A glutamate on a loop of the target, a bacterial BrnT family toxin, stood out in this binding site: the starting nanobody surrounded it with residues from both its framework and its CDR3 loop. All structures and binding outcomes here were predicted by computer, not measured.

Target sequence: MYNKLRIVFDPEKDKQNQIKHQGVSLIEAVDFDWCEAVYIKDKRRDYGEHRVIAFGILNNRLFVVVFVDRENERRVISLRKANFREVKRYAQT

Starting nanobody: QVQLQESGGGLVQPGGSLRLSCAASGSSFRFSGMGWYRQPPGKQREWVATIYSQGYINYADSVKGRFAISRDNAKNTVYLQMNDLKPEDTAVYYCNARRGLRQSWGQGTQVTVSS

Predicted structure:
Amino acid sequence: MYNKLRIVFDPEKDKQNQIKHQGVSLIEAVDFDWCEAVYIKDKRRDYGEHRVIAFGILNNRLFVVVFVDRENERRVISLRKANFREVKRYAQT
Amino acid sequence: QVQLQESGGGLVQPGGSLRLSCAASGSSFRFSGMGWYRQPPGKQREWVATIYSQGYINYADSVKGRFAISRDNAKNTVYLQMNDLKPEDTAVYYCNARRGLRQSWGQGTQVTVSS
Repeated sequence: MYNKLRIVFDPEKDKQNQIKHQGVSLIEAVDFDWCEAVYIKDKRRDYGEHRVIAFGILNNRLFVVVFVDRENERRVISLRKANFREVKRYAQT
Repeated sequence: QVQLQESGGGLVQPGGSLRLSCAASGSSFRFSGMGWYRQPPGKQREWVATIYSQGYINYADSVKGRFAISRDNAKNTVYLQMNDLKPEDTAVYYCNARRGLRQSWGQGTQVTVSS
């Protein structure tokens, strides 16, 4: 059995993301390089759900995506440009 | 694409243990995130555990501390060690492989926990 995950997001989260992150919309996650991304646990908060952080390329820049997977959906919670420290660490890998 | 085959299911008493295996065939196993889902009788399929290609592991709250997922890239196999099994763990267990937004499913293996 074989299928493709759908990118989904809450419109209110998208609005907040654009305000917080220089107009970056969560819909842009459809073009994020999920295949080559590096995935780690989101340890920053106790969210009650199993959020994952992905570091990967979008529009020739390193981005950071926070998401939760379900059976057939990838729910994107935030999307932002990586900071300088994250870019340096990613380049060493 | 990845072809997946589960094994190791069976009948076990409450408190018992089982180890599930999922053999993958195909060229992309070591780059895939591997996971286990289960479908209890009459319910929707639910997530159990994931191990990402970089080694990060995540568990559903209902199995945390009782189940352990692992992978062996040399054998293209992912495992689910299930300990302290409970009747609510009864389900068909499915192996899942994800790379990017693409995913593949195994055929499932039945686990029944009953006294």

Numbering runs sequentially along each chain, not by an antibody scheme, making that glutamate E71. The binder's CDR3 also paired with the backbone of the target's N-terminal segment, while CDR2 covered a patch around target Y39 and V52. Each mutant was made from the best binder so far, called the parent.

## R98→G and Q103→D

Binder R98 lay against target L5, formed a salt bridge with D69 and hydrogen-bonded to the backbone of R70 and E71. Binder Q103 bonded to target N3, N72 and the E71 backbone. With both replaced, predicted affinity fell sharply. No reliable pose emerged, and lost bulk or a new negative charge near E71 could each be responsible.

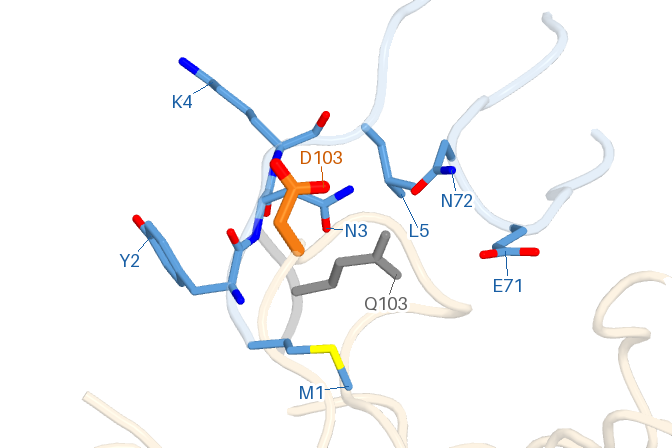
Q103→D overlaid on the parent's pose, with the old side chain gray, the new one orange and target residues, including N3, E71 and N72, blue. In every panel, a dashed line is a polar contact in that particular model; the text goes by what most predictions agree on, which may be fewer bonds.

## Y56→K and R102→I

In CDR2, Y56 rested on target I40, K41 and V52, while R102 in CDR3 only grazed target N3. The pair caused a large fall in predicted affinity and left the binding geometry uncertain. Trading an aromatic ring for a positive charge beside K41 is a plausible cause, though the substitutions were not separated.

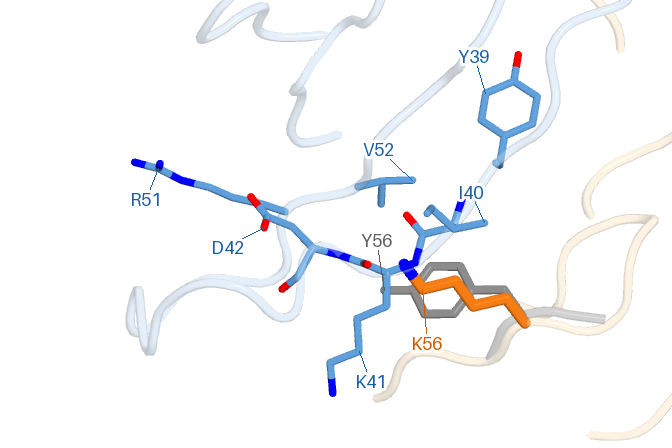
Y56→K overlaid on the parent's pose, near target I40, K41 and V52.

## R98→Y

Besides pairing with target D69, binder R98 sat close to the like charge of target R74. Predicted affinity rose with tyrosine there, and this mutant became the parent. Y98 kept the packing on L5 but gave up the salt bridge. Elsewhere, binder R45 gained a salt bridge to target E71, and binder N58 and W105 gained hydrogen bonds. Tyrosine probably relieved repulsion while still filling the space.

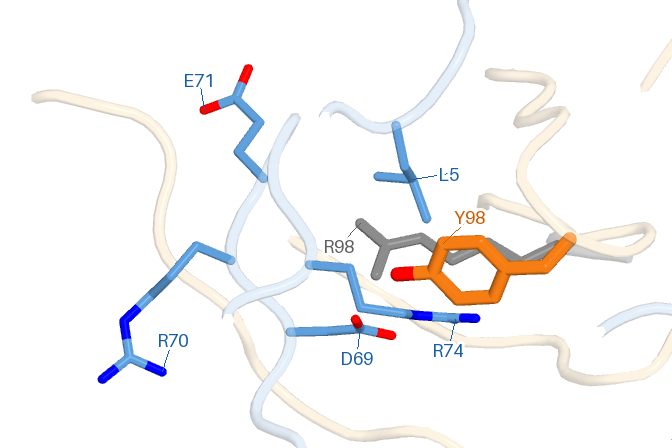
R98→Y among target L5, D69, E71 and R74.

## N58→R and S104→N

Binder N58 touched target H50 and bonded to its backbone, and S104 in CDR3 lay against target Y2. Replacing both lowered predicted affinity. R58 still touched H50 but lacked the hydrogen bond, and N104 only brushed target M1 and Y2. Either loss might account for the fall.

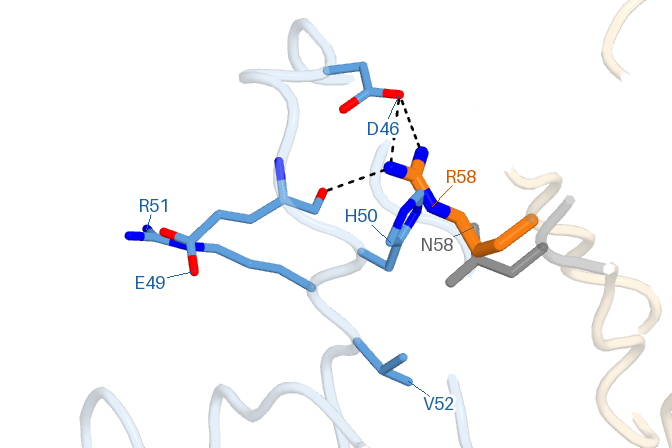
N58→R beside target E49, H50 and R51.

## Q103→N

Binder Q103 linked target N3 to E71 and N72 through hydrogen bonds and leaned on L5. Shortening it by one carbon left predicted affinity essentially unchanged, so the parent stayed. N103 lost the side-chain bonds to N3 and N72 but kept the L5 contact and the bonds to the N3 and E71 backbones, which may matter more.

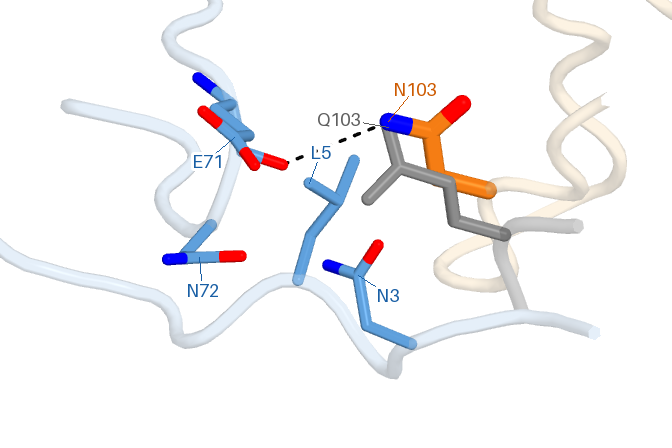
Q103→N with target N3, L5, E71 and N72.

## L101→D

In CDR3, L101 nestled among target K4, I7, W34 and R74, its backbone bonded to that of L5. Predicted affinity fell steeply with aspartate, and the mutant could not be placed with confidence. A carboxylate would likely pay heavily for shedding water beside the nonpolar I7 and W34.

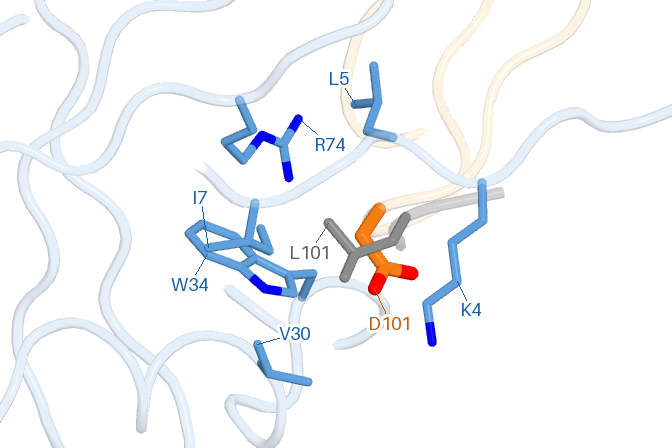
L101→D overlaid on the parent's pose, among target L5, I7, W34 and R74.

## N58→V and Q103→N

This mutant changed binder N58, bonded to the target's H50 backbone, together with Q103, the link between target N3 and the E71 loop. Predicted affinity rose, and both substitutions were carried forward. V58 packed against H50, and N103 bonded to N3, E71 and N72. Binder Y37 and W47 now reached target R70, and binder Y52 reached target F67. Since Q103→N alone had been neutral, the gain probably came from the compact, nonpolar valine or from the combination.

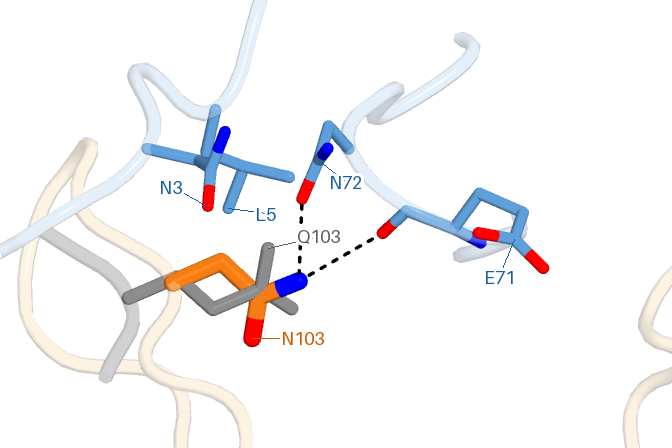
Q103→N in the double mutant, with target N3, L5, E71 and N72.

## S104→D

In the new parent, binder S104 made only glancing contact with target Y2. Aspartate brought a fall in predicted affinity. D104 packed more fully on Y2, while binder R99 lost its contact with target C35. The added packing may not have repaid the cost of placing a charge there.

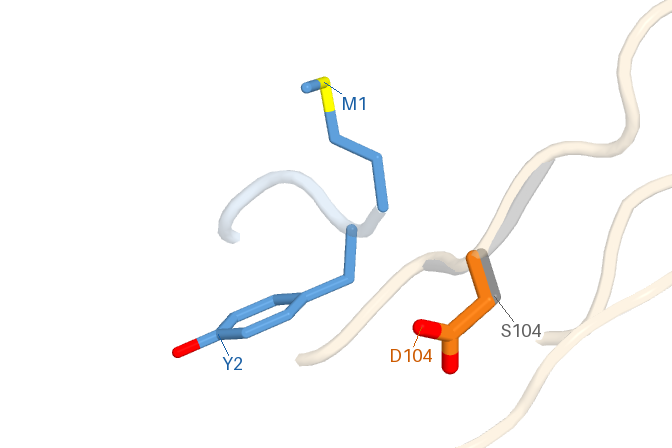
S104→D beside target M1 and Y2.

## R102→T

Binder R102 now lay against target Y2. When it became threonine, predicted affinity fell. T102 still touched Y2, but binder Y37 left target R70 and binder Y98 lost a hydrogen bond to the target's E71 backbone. The cost seems to have arisen at that loop, away from the substitution.

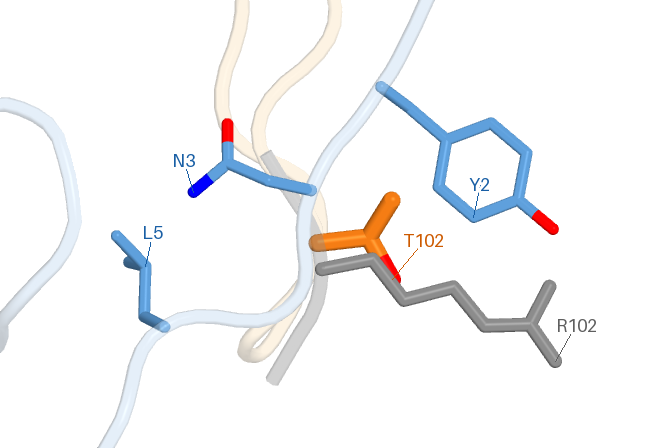
R102→T near target Y2, N3 and L5.

## R102→F

The same arginine, resting on target Y2, was next exchanged for an aromatic ring. Predicted affinity fell a long way. F102 touched both Y2 and K4, and its neighbors gained packing, but binder Y37 and W47 lost target R70, and Y37 lost its bond to the E71 backbone. As with threonine, a looser hold on that loop may explain the result.

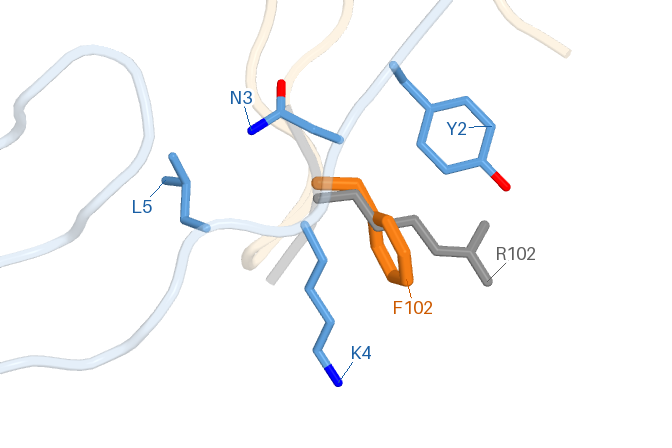
R102→F near target Y2, N3, K4 and L5.

## S32→W

The small S32 in CDR1 sat against target Y39. Tryptophan sent predicted affinity sharply down. W32 found no stable contact with the target, and despite some gains elsewhere, binder Y37 and Y98 lost contacts along target D69 to E71. The ring was perhaps too large for the space and shifted the binder.

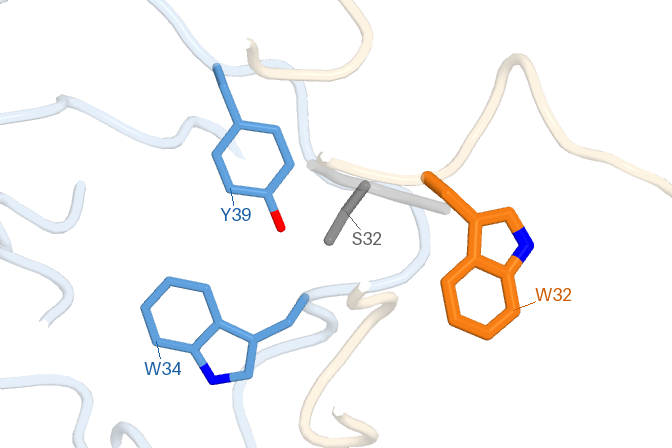
S32→W with target W34 and Y39.

## Q54→N

In CDR2, Q54 touched target V38 and hydrogen-bonded to the backbone of Y39. The shorter amide raised predicted affinity, giving a new parent. N54 kept the bond and packed on Y39 itself. Binder F31 gained contacts with target C35 and E36, although binder S32, R99 and L101 each lost some packing. Making the same bond with a shorter, less flexible side chain may have improved the fit.

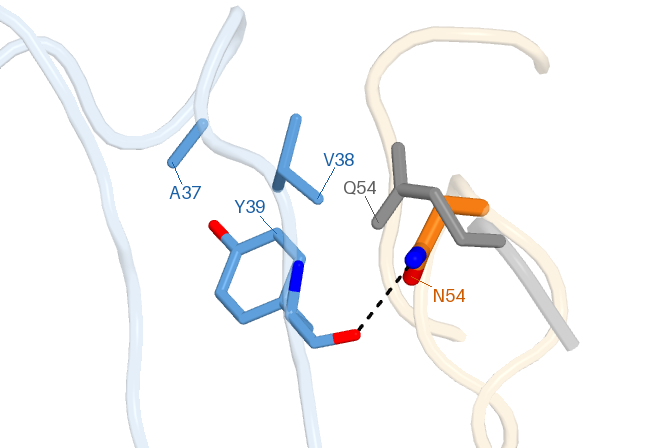
Q54→N beside target A37, V38 and Y39.

## S104→D with N54 in place

Binder S104 only skimmed target M1 and Y2 in this parent. With aspartate, the fall in predicted affinity was large. D104 again packed on Y2, and nearby binder residues gained contacts, but binder F31 lost target C35 and E36, and binder D61 lost a bond to target H50. Accommodating aspartate at one edge may have disturbed the others.

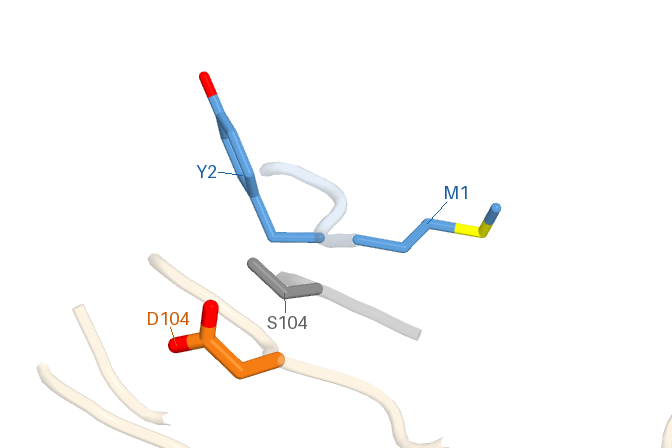
S104→D in the N54 parent, beside target M1 and Y2.

## Y52→T

Binder Y52 in CDR2 packed against target Y39, V52 and F67 and hydrogen-bonded to D69. Predicted affinity plunged with threonine, and no dependable pose was found. Threonine retains a hydroxyl but is presumably too short to cover this hydrophobic patch or reach D69.

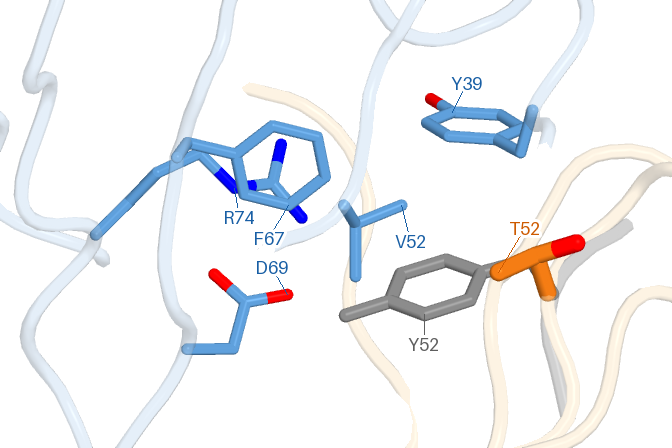
Y52→T overlaid on the parent's pose, among target Y39, V52, F67 and D69.

## S104→G

Glycine removed the side chain of binder S104, which lightly touched target M1 and Y2. Predicted affinity fell heavily, with no clear binding arrangement. Such faint contacts do not explain the loss, though glycine may have made the end of CDR3 too flexible.

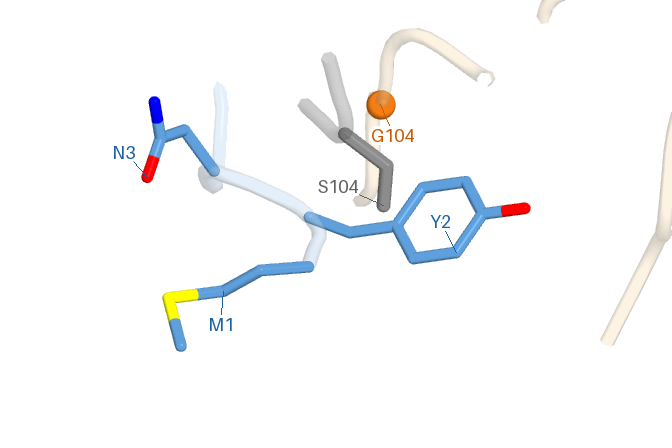
S104→G overlaid on the parent's pose, near target M1, Y2 and N3.

## L101→Q

By now binder L101 rested on target I7 and V30, still paired with the L5 backbone. Glutamine produced a steep fall in predicted affinity and no trustworthy pose. Because glutamine is neutral, charge alone was probably not the trouble with aspartate; neither polar group suits this nonpolar surface.

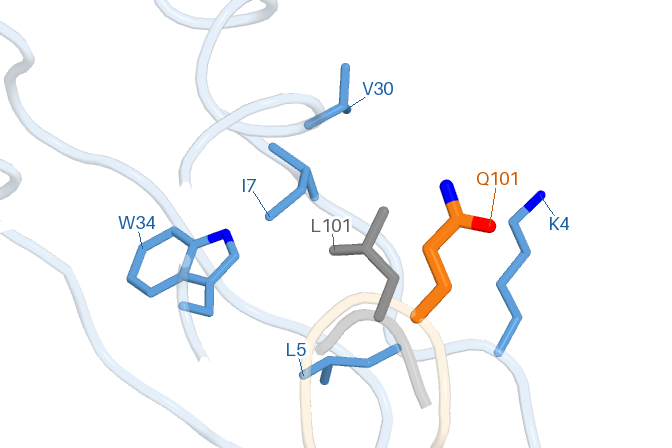
L101→Q overlaid on the parent's pose, among target L5, I7 and V30.

## L101→I

That same leucine on target I7 and V30 was then swapped for its isomer. Predicted affinity again fell far, and the pose was unresolved. Isoleucine is similarly hydrophobic but branches closer to the backbone, so the site appears to select for leucine's shape as well as its chemistry.

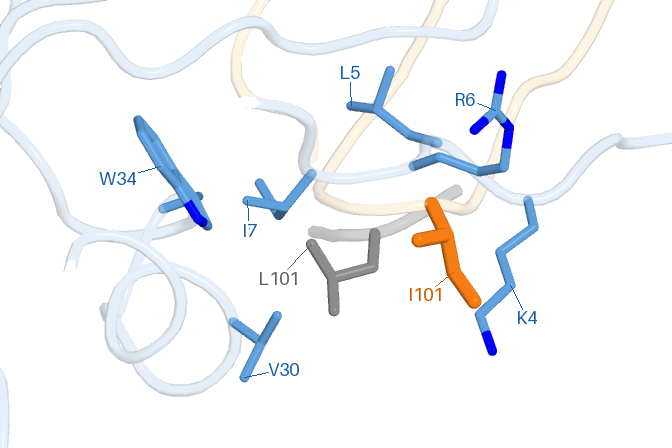
L101→I overlaid on the parent's pose, among target I7, V30 and W34.

## R99→V and N103→H

In CDR3, R99 scarcely reached target C35, while N103 bonded to target N3, E71 and N72. Together the substitutions lowered predicted affinity greatly. V99 remained marginal, and H103 added packing but lost the bond to the E71 backbone. Binder F31 also lost its contacts, and binder Y52 its bond to target D69. Histidine may have crowded the site, but valine's share is unknown.

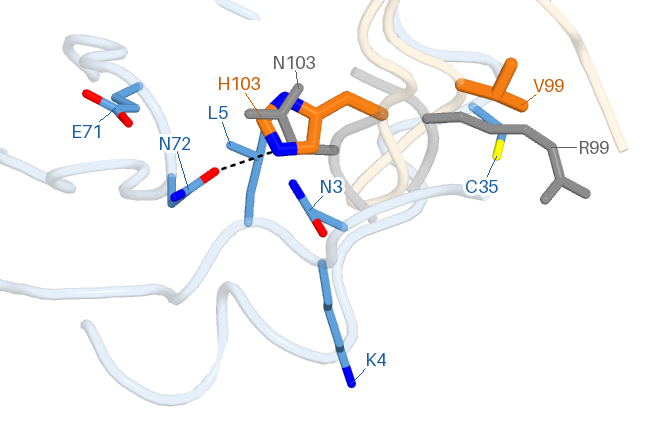
N103→H and R99→V with target N3, C35, E71 and N72.

## What this target wants

The best design carried Q54→N, N58→V, R98→Y and Q103→N, and its predicted affinity was far above that of the starting nanobody.

Final sequence: QVQLQESGGGLVQPGGSLRLSCAASGSSFRFSGMGWYRQPPGKQREWVATIYSNGYIVYADSVKGRFAISRDNAKNTVYLQMNDLKPEDTAVYYCNAYRGLRNSWGQGTQVTVSS

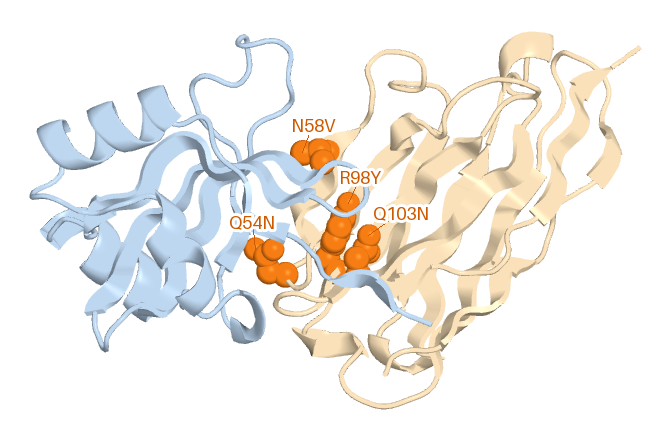
The final complex, with the target pale blue, the binder pale orange and side chains that differ from the start as orange spheres.

The predictions favor a CDR3 that pairs with the backbone of target N3 and L5. Within it they favor leucine at 101 against target I7 and V30, tyrosine at 98 against target L5 and D69, and an amide at 103 reaching the E71 loop. Framework residues Y37, R45, W47 and W105 also held that loop, though none was varied. In CDR2, the preference is for tyrosine at 52 over the target's Y39, V52 and F67 patch and asparagine at 54. Tyrosine at 56 and valine at 58 also look favorable, but that evidence came from double mutants.

The predictions argue against polar residues or isoleucine at binder position 101, shrinking Y52 to threonine, and putting tryptophan at 32. They also favor keeping R102 and S104, whose contacts looked modest. Several replacements there added local packing while contacts elsewhere were lost, and predicted affinity fell.